# Side-chain swaps in a nanobody against bovine Spermadhesin-1

The nanobody covered a strand-built face of bovine Spermadhesin-1 and the neighbouring N-terminal loop. This target surface mixed exposed aromatic and aliphatic side chains with polar and charged groups. All structures and binding effects were computed, so experiments might show something different.

Target sequence: MDWLPRNTNCGGILKEESGVIATYYGPKTNCVWTIQMPPEYHVRVSIQYLQLNCNKESLEIIDGLPGSPVLGKICEGSLMDYRSSGSIMTVKYIREPEHPASFYEVLYFQDPQA

Starting binder: EVQLVESGGGLVQPGGSLRLSCAASGFNFEYVFMSWVRQAPGKGLEWVATILDVINRTDYVDSVKGRFTISRDNAKKSLYLQMNSLRAEDTAVYYCARTFYGLPLFQYRGQGTLVTVSS

The two are predicted to dock like this:
């Protein structure tokens, strides 16, 4: 099933109208993706399933550029859903250096203004 | 919390049609992969169709292509399976399920609805 472009690098700027942030298996331990939509759209993030090692890893969902308010800091759960207040959302993954990266898939979409 | 309730099953003759419904609650239906799966008597679960509404994409198992149509109504939070040209081998309990993109788990499903295709 190849419906969404996959982003497997450690971080970057994502401008596709939809896609998936998937596990980066390389040596970097702190990855930051900034999702940028056109100004008339919000960003929607959907995480259907997450089971990280909560003592060693986390995902942060940030409402805007890095440094903006955090919508959630998560390590496990299902059906987690976040909507940005503007056209930018940031996803940040952190792990401890000795812990291998766990599986994650973070879906993102343009969300029309209501 | 999260709830999926299937309905619309019944007895139908070969060549007939049936429409299954699934009422969903407790999540944003549009941004979640939704599937129909089925279990024939004495068999395992078989994937039938999947929809991701927000990107207007659907896919079907080959044996039902051209006969079945998956659709949804976001205002009613309902998923549908229109089944046409039914065959005896379509006899099964049909489940509405939310499925994961990278992990094909079917554990998040409703109680099922029985479809029997018989002469």
């Amino acid at each position: 099933m190849d419906w969404l472009p996959r982003n497997t690098n450690c971080g970057g700027i994502l401008k596709e109208e939809s896609g998936v942030i998937a596990t980066y298996y390389g040596p970097k331990t702190n990855c930051v993706w900034t999702i940028q939509m056109p100004p008339e759209y919000h960003v929607r993030v959907s995480i259907q399933y997450l089971q990280l090692n909560c003592n060693k890893e986390s995902l942060e969902i940030i409402d805007g550029l890095p440094g903006s308010p955090v919508l959630g800091k998560i390590c496990e759960g299902s059906l987690m859903d976040y909507r940005s207040s503007g056209s930018i959302m940031t996803v940040k993954y952190i792990r401890e250096p000795e812990h291998p990266a766990s599986f994650y898939e973070v879906l993102y979409f343009q969300d029309p203004q209501a | 919390e999260v709830q999926l309730v299937e309905s619309g099953g019944g007895l139908v003759q070969p060549g007939g049609s049936l429409r299954l419904s699934c009422a969903a609650s407790g999540f944003n239906f549009e941004y979640v992969f939704m599937s129909w799966v089925r279990q024939a008597p004495g068999k395992g679960l078989e994937w039938v169709a999947t929809i991701l509404d927000v990107i207007n994409r659907t896919d079907y198992v080959d044996s039902v292509k051209g006969r079945f149509t998956i659709s949804r109504d976001n205002a009613k939070k309902s998923l549908y399976l229109q089944m046409n040209s039914l065959r005896a081998e379509d006899t099964a309990v049909y489940y509405c399920a939310r499925t994961f993109y990278g992990l094909p788990l079917f554990q998040y499903r409703g109680q099922g609805t029985l479809v029997t295709v018989s002469s």

Residues were numbered sequentially along each chain, without an antibody scheme. Each mutant was made from the current lead, initially the starting binder.

## I55->V + T99->Y

With I55->V + T99->Y, predicted binding weakened. In CDR2, I55 had rested against target W3, L4 and F109, while T99 in CDR3 made a backbone hydrogen bond to target Q48. The mutant could not be placed reliably, leaving the loss unexplained.

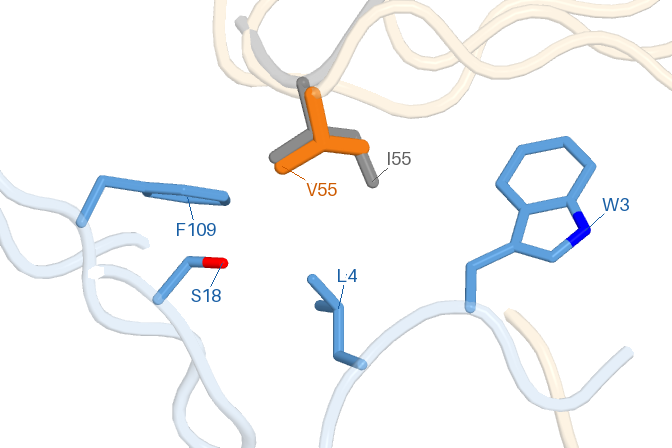
Binder I55->V near target W3, L4 and F109, with the old side chain gray, the new one orange and target residues blue. Each close-up shows one of several predicted models, with close polar atoms joined by dashes; the discussion ignores those that don't recur across predictions.

## Y31->F

Introducing Y31->F into CDR1 lowered predicted affinity. The ring still met target R44 and F109, and the backbone bond to target S46 survived. Removing the hydroxyl eliminated a hydrogen bond to target D111, a possible cost in this particular background.

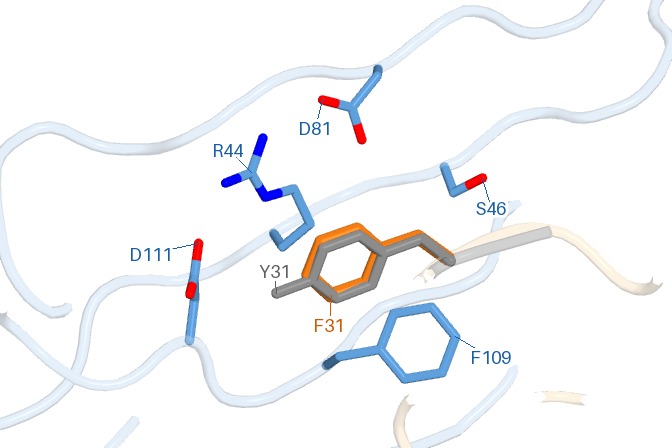
Binder Y31->F near target R44, S46, F109 and D111.

## G102->S + Q107->V

Relative to the current lead, G102->S + Q107->V was predicted to bind slightly better. Both CDR3 swaps were carried forward. Serine kept the backbone bond to target E105 and added hydrogen bonds to target R6 and E105. Valine reached target Y49, whereas glutamine had lacked a stable partner. Either swap could have helped.

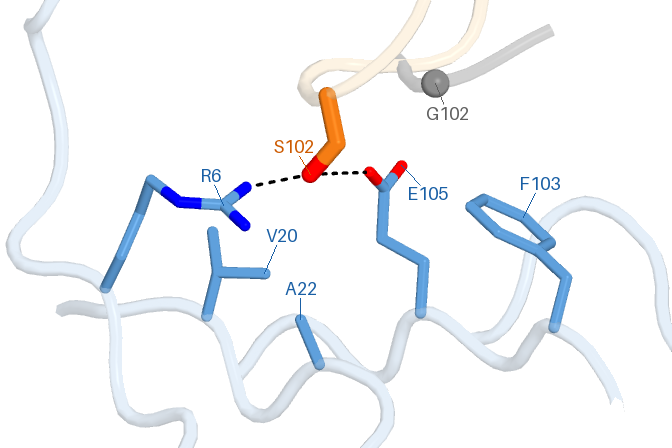
Binder G102->S near target R6 and E105.

## V32->T + R57->K

With V32->T + R57->K, modelled binding held steady, and the current lead stayed. In CDR1, V32 had leaned on target Q48, while threonine only grazed target Q48 and L79. In CDR2, lysine preserved arginine's contact with target W3.

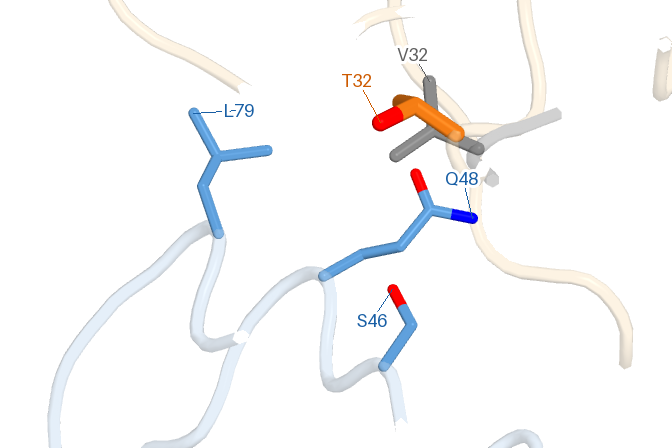
Binder V32->T near target Q48 and L79.

## F100->M

Introducing F100->M into CDR3 raised predicted affinity, and this mutant became the current lead. Both side chains lay against target Y49, F103 and E105. Binder F106 gained contact with target Y49 and binder Y101 left target W3, an exchange that did not clearly explain the improvement.

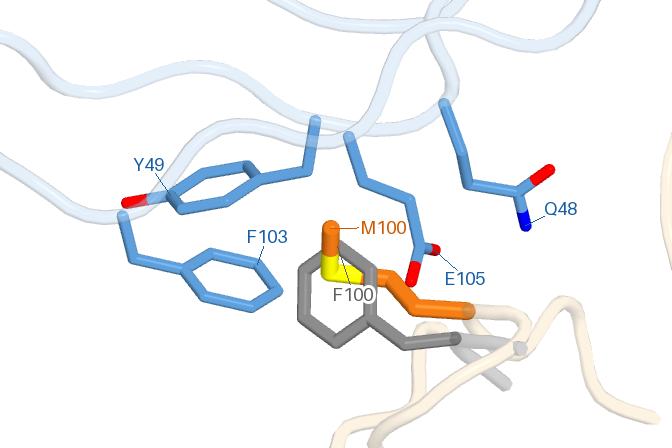
Binder F100->M near target Y49, F103 and E105.

## R57->V

Relative to the current lead, R57->V probably bound worse in the predictions. Valine still touched target W3, but binder L52 and I55 lost their contacts with it. A long side chain at binder position 57 may have helped seat CDR2 around that indole ring.

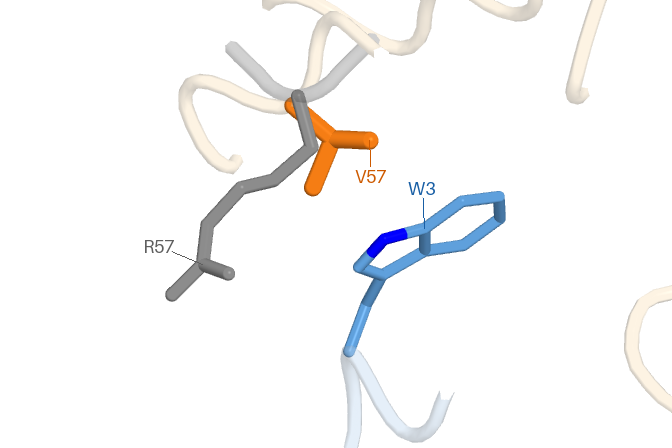
Binder R57->V near target W3.

## R98->V

With R98->V, computed binding improved, and the swap was kept. This CDR3 arginine had pressed against target L79, whereas valine only brushed target Q48 and L79. Binder Y108 gained a hydrogen bond to target S78 and contact with target L79, suggesting that the smaller residue let it settle closer.

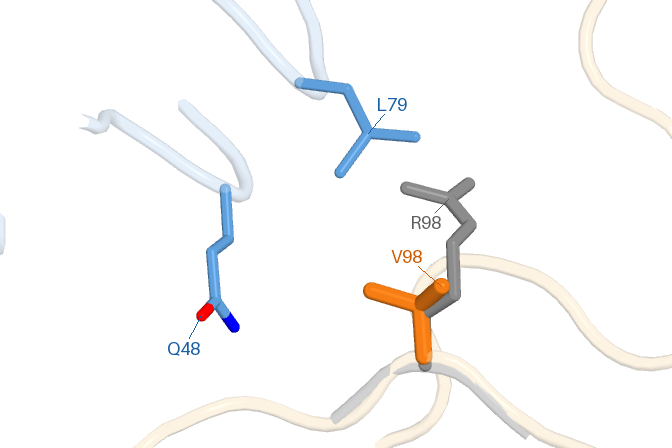
Binder R98->V near target Q48 and L79.

## D59->I

Introducing D59->I into CDR2 lowered expected affinity. Both residues touched target W3, but binder L52 lost that tryptophan and binder I55 lost target F109. The bond from binder Y31 to target D111 also disappeared. The branched, nonpolar replacement may have disturbed neighbouring packing.

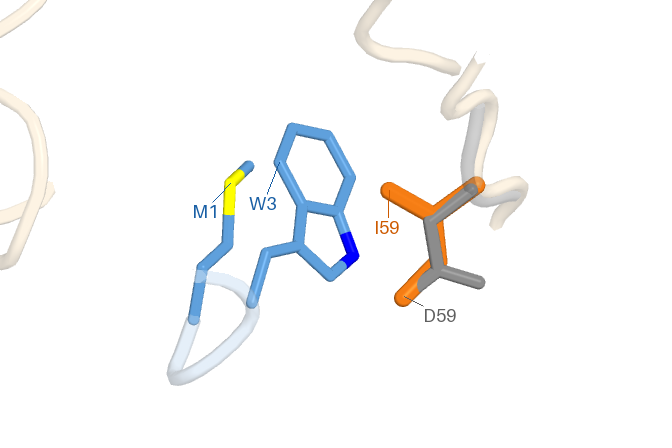
Binder D59->I near target M1 and W3.

## Y31->F + S102->H

Relative to the current lead, Y31->F + S102->H was predicted to bind about the same and was not adopted. Binder F31 again lacked the bond to target D111. Histidine kept a hydrogen bond to target R6 and lay against target R6 and E105, but lost serine's bonds to the latter. Added packing may have offset the polar losses.

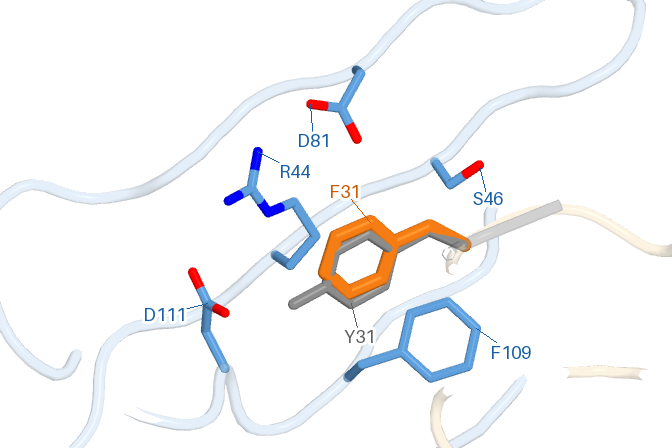
Binder Y31->F near target R44, F109 and D111.

## Y31->F + V32->F + I55->V

With Y31->F + V32->F + I55->V, predicted binding improved, and all three swaps entered the current lead. Binder V32 had contacted target L79, whereas phenylalanine spread across target S46, Q48, L79, M80 and D81. Binder F31 lost target F109 and D111, and binder V55 withdrew from target W3 and F109. The wider reach of the new ring was a plausible contributor, but the swaps' effects were not separated.

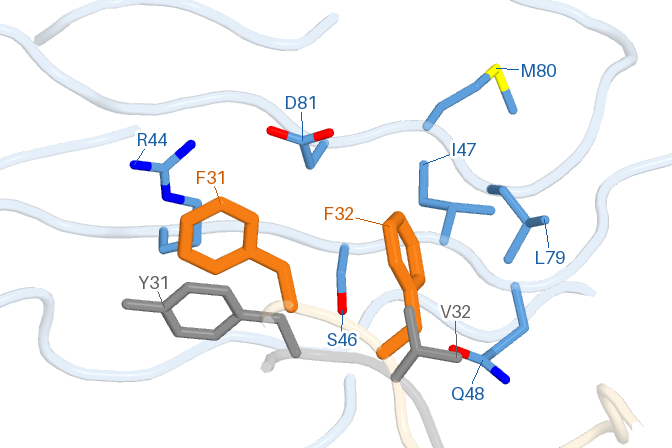
Binder Y31->F + V32->F near target R44, S46, Q48, L79 and D81.

## V107->F

Introducing V107->F slightly lowered predicted affinity. Like valine, the larger ring met only target Y49. Contacts were added elsewhere, including binder F32 with target I47, so the small decline had no evident structural cause.

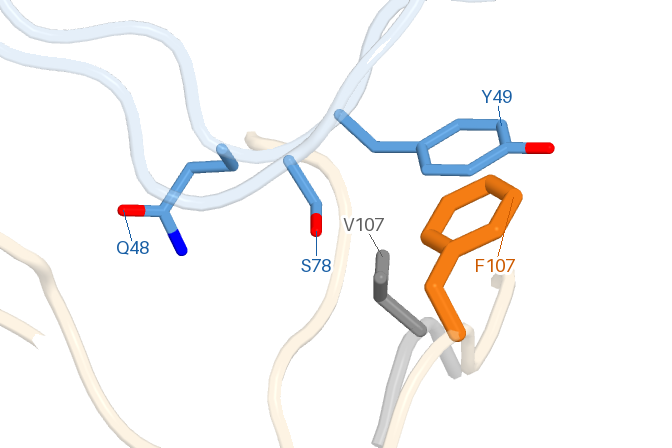
Binder V107->F near target Q48, Y49 and S78.

## F31->Y + R57->K + S102->G

Relative to the current lead, F31->Y + R57->K + S102->G had about the same modelled affinity and was set aside. Tyrosine added a hydrogen bond to target R44, lysine stayed on target W3, and glycine gave up the bonds to target R6 and E105. Gains and losses may have cancelled.

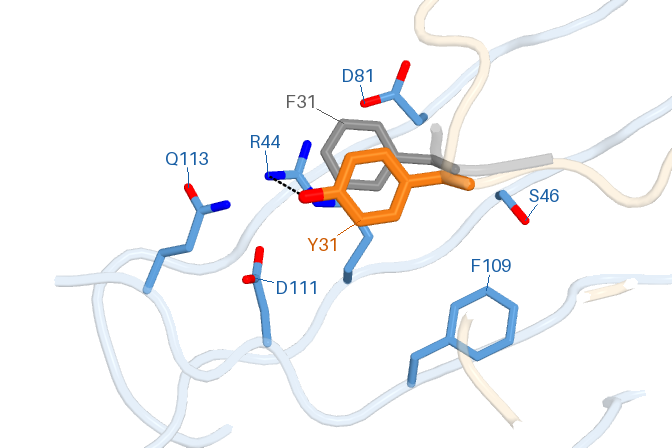
Binder F31->Y near target R44, S46 and D111.

## V98->R + M100->G

With V98->R + M100->G, predicted binding weakened sharply. Arginine retained contact with target L79, but glycine abandoned target Y49, F103 and E105. Binder V107 also left target Y49, and binder Y101 lost its backbone bond to target E105. Removing one side chain while enlarging another may have unseated CDR3, with each swap's share unknown.

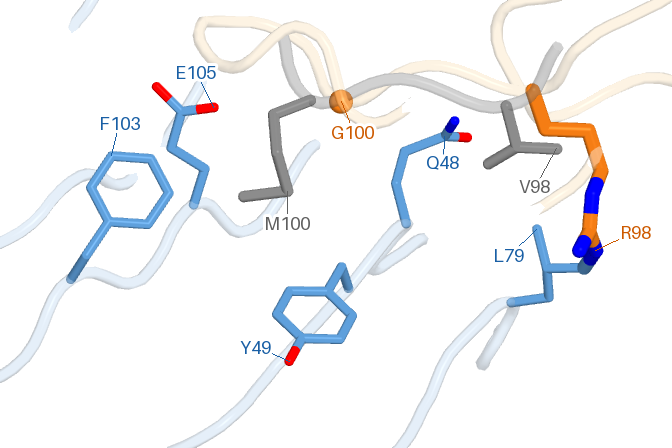
Binder V98->R + M100->G near target Y49, L79, F103 and E105.

## F33->Y

Introducing F33->Y into CDR1 left computed affinity about level, and phenylalanine was retained. Either residue made a backbone bond to target Q48 and sat against target Q48 and L107. The added hydroxyl found no hydrogen-bond partner on the target.

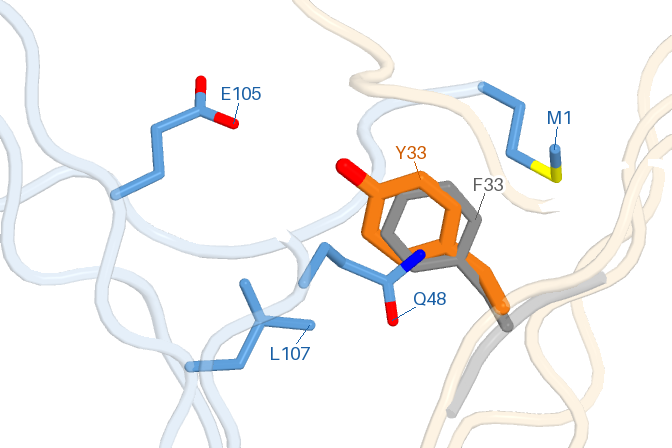
Binder F33->Y near target Q48 and L107.

## F32->T

Relative to the current lead, F32->T was predicted to bind about equally well and was not taken forward. Threonine merely skimmed target Q48 and L79, while binder F31, F33 and W47 picked up target D111, W3 and M1, respectively. The broad footprint of binder F32 therefore appeared dispensable, perhaps because the interface adjusted.

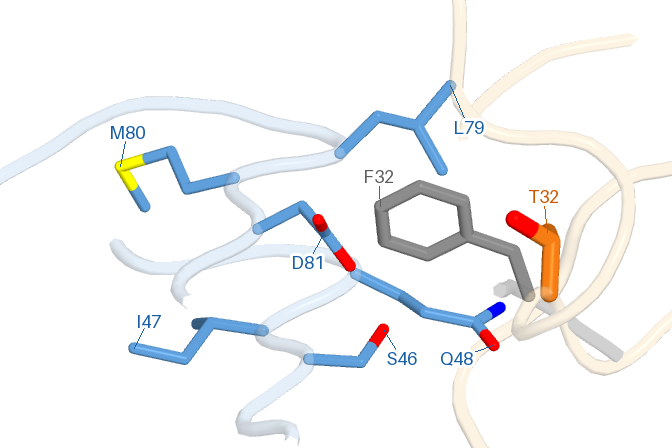
Binder F32->T near target S46, Q48, L79, M80 and D81.

## M100->F

With M100->F, predicted binding improved, and the reversion was kept. Phenylalanine held target Y49 and F103 but released target E105. Binder Y101 gained packing against target E105 and L107, while binder S102 lost its bond to target R6. Because the opposite swap had helped earlier, the preference here seemed to depend on the surrounding binder residues.

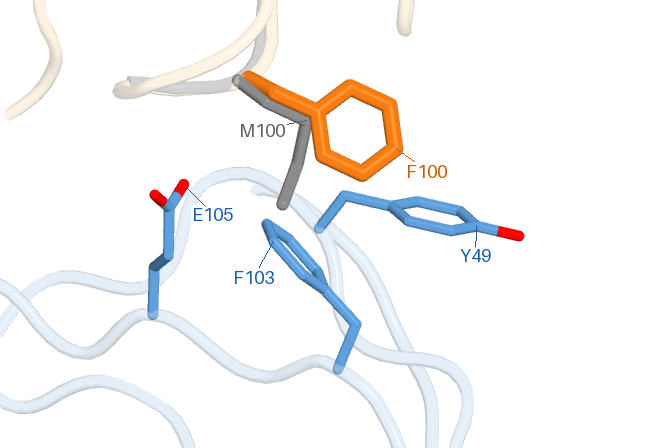
Binder M100->F near target Y49, F103 and E105.

## The final design and the target's preferences

This last mutant was the best overall and was predicted to bind far better than the start. It carried Y31->F + V32->F + I55->V + R98->V + G102->S + Q107->V.

Final binder: EVQLVESGGGLVQPGGSLRLSCAASGFNFEFFFMSWVRQAPGKGLEWVATILDVVNRTDYVDSVKGRFTISRDNAKKSLYLQMNSLRAEDTAVYYCAVTFYSLPLFVYRGQGTLVTVSS

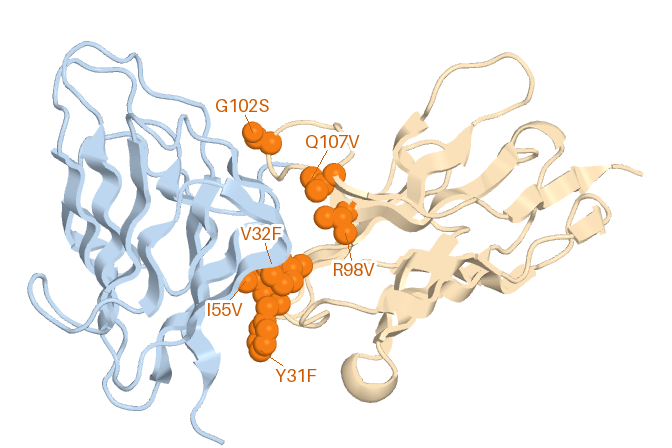
The final complex, with the target pale blue, the binder pale orange and side chains differing from the start as orange spheres.

In CDR3, the predictions favored a large hydrophobic residue at position 100 against target Y49 and F103, valine over arginine at 98 beside target L79, and, slightly, valine over phenylalanine at 107. Binder Y101 bridged the target's N-terminal loop and E105, and binder Y108 covered target S78 and L79. Binder S102 bonded to target E105, although histidine and glycine were tolerated alongside other swaps.

In CDR1, aromatic residues at 31 and 33 supplied packing and backbone bonds to target S46 and Q48, while position 32 accepted phenylalanine or threonine. CDR2 covered target W3 and F109, with a long basic residue favored at binder position 57 and aspartate over isoleucine at 59. The predictions argued against branched hydrophobic replacements at those two sites, tentatively at 57, against I55->V + T99->Y, and most strongly against glycine at 100 combined with arginine at 98.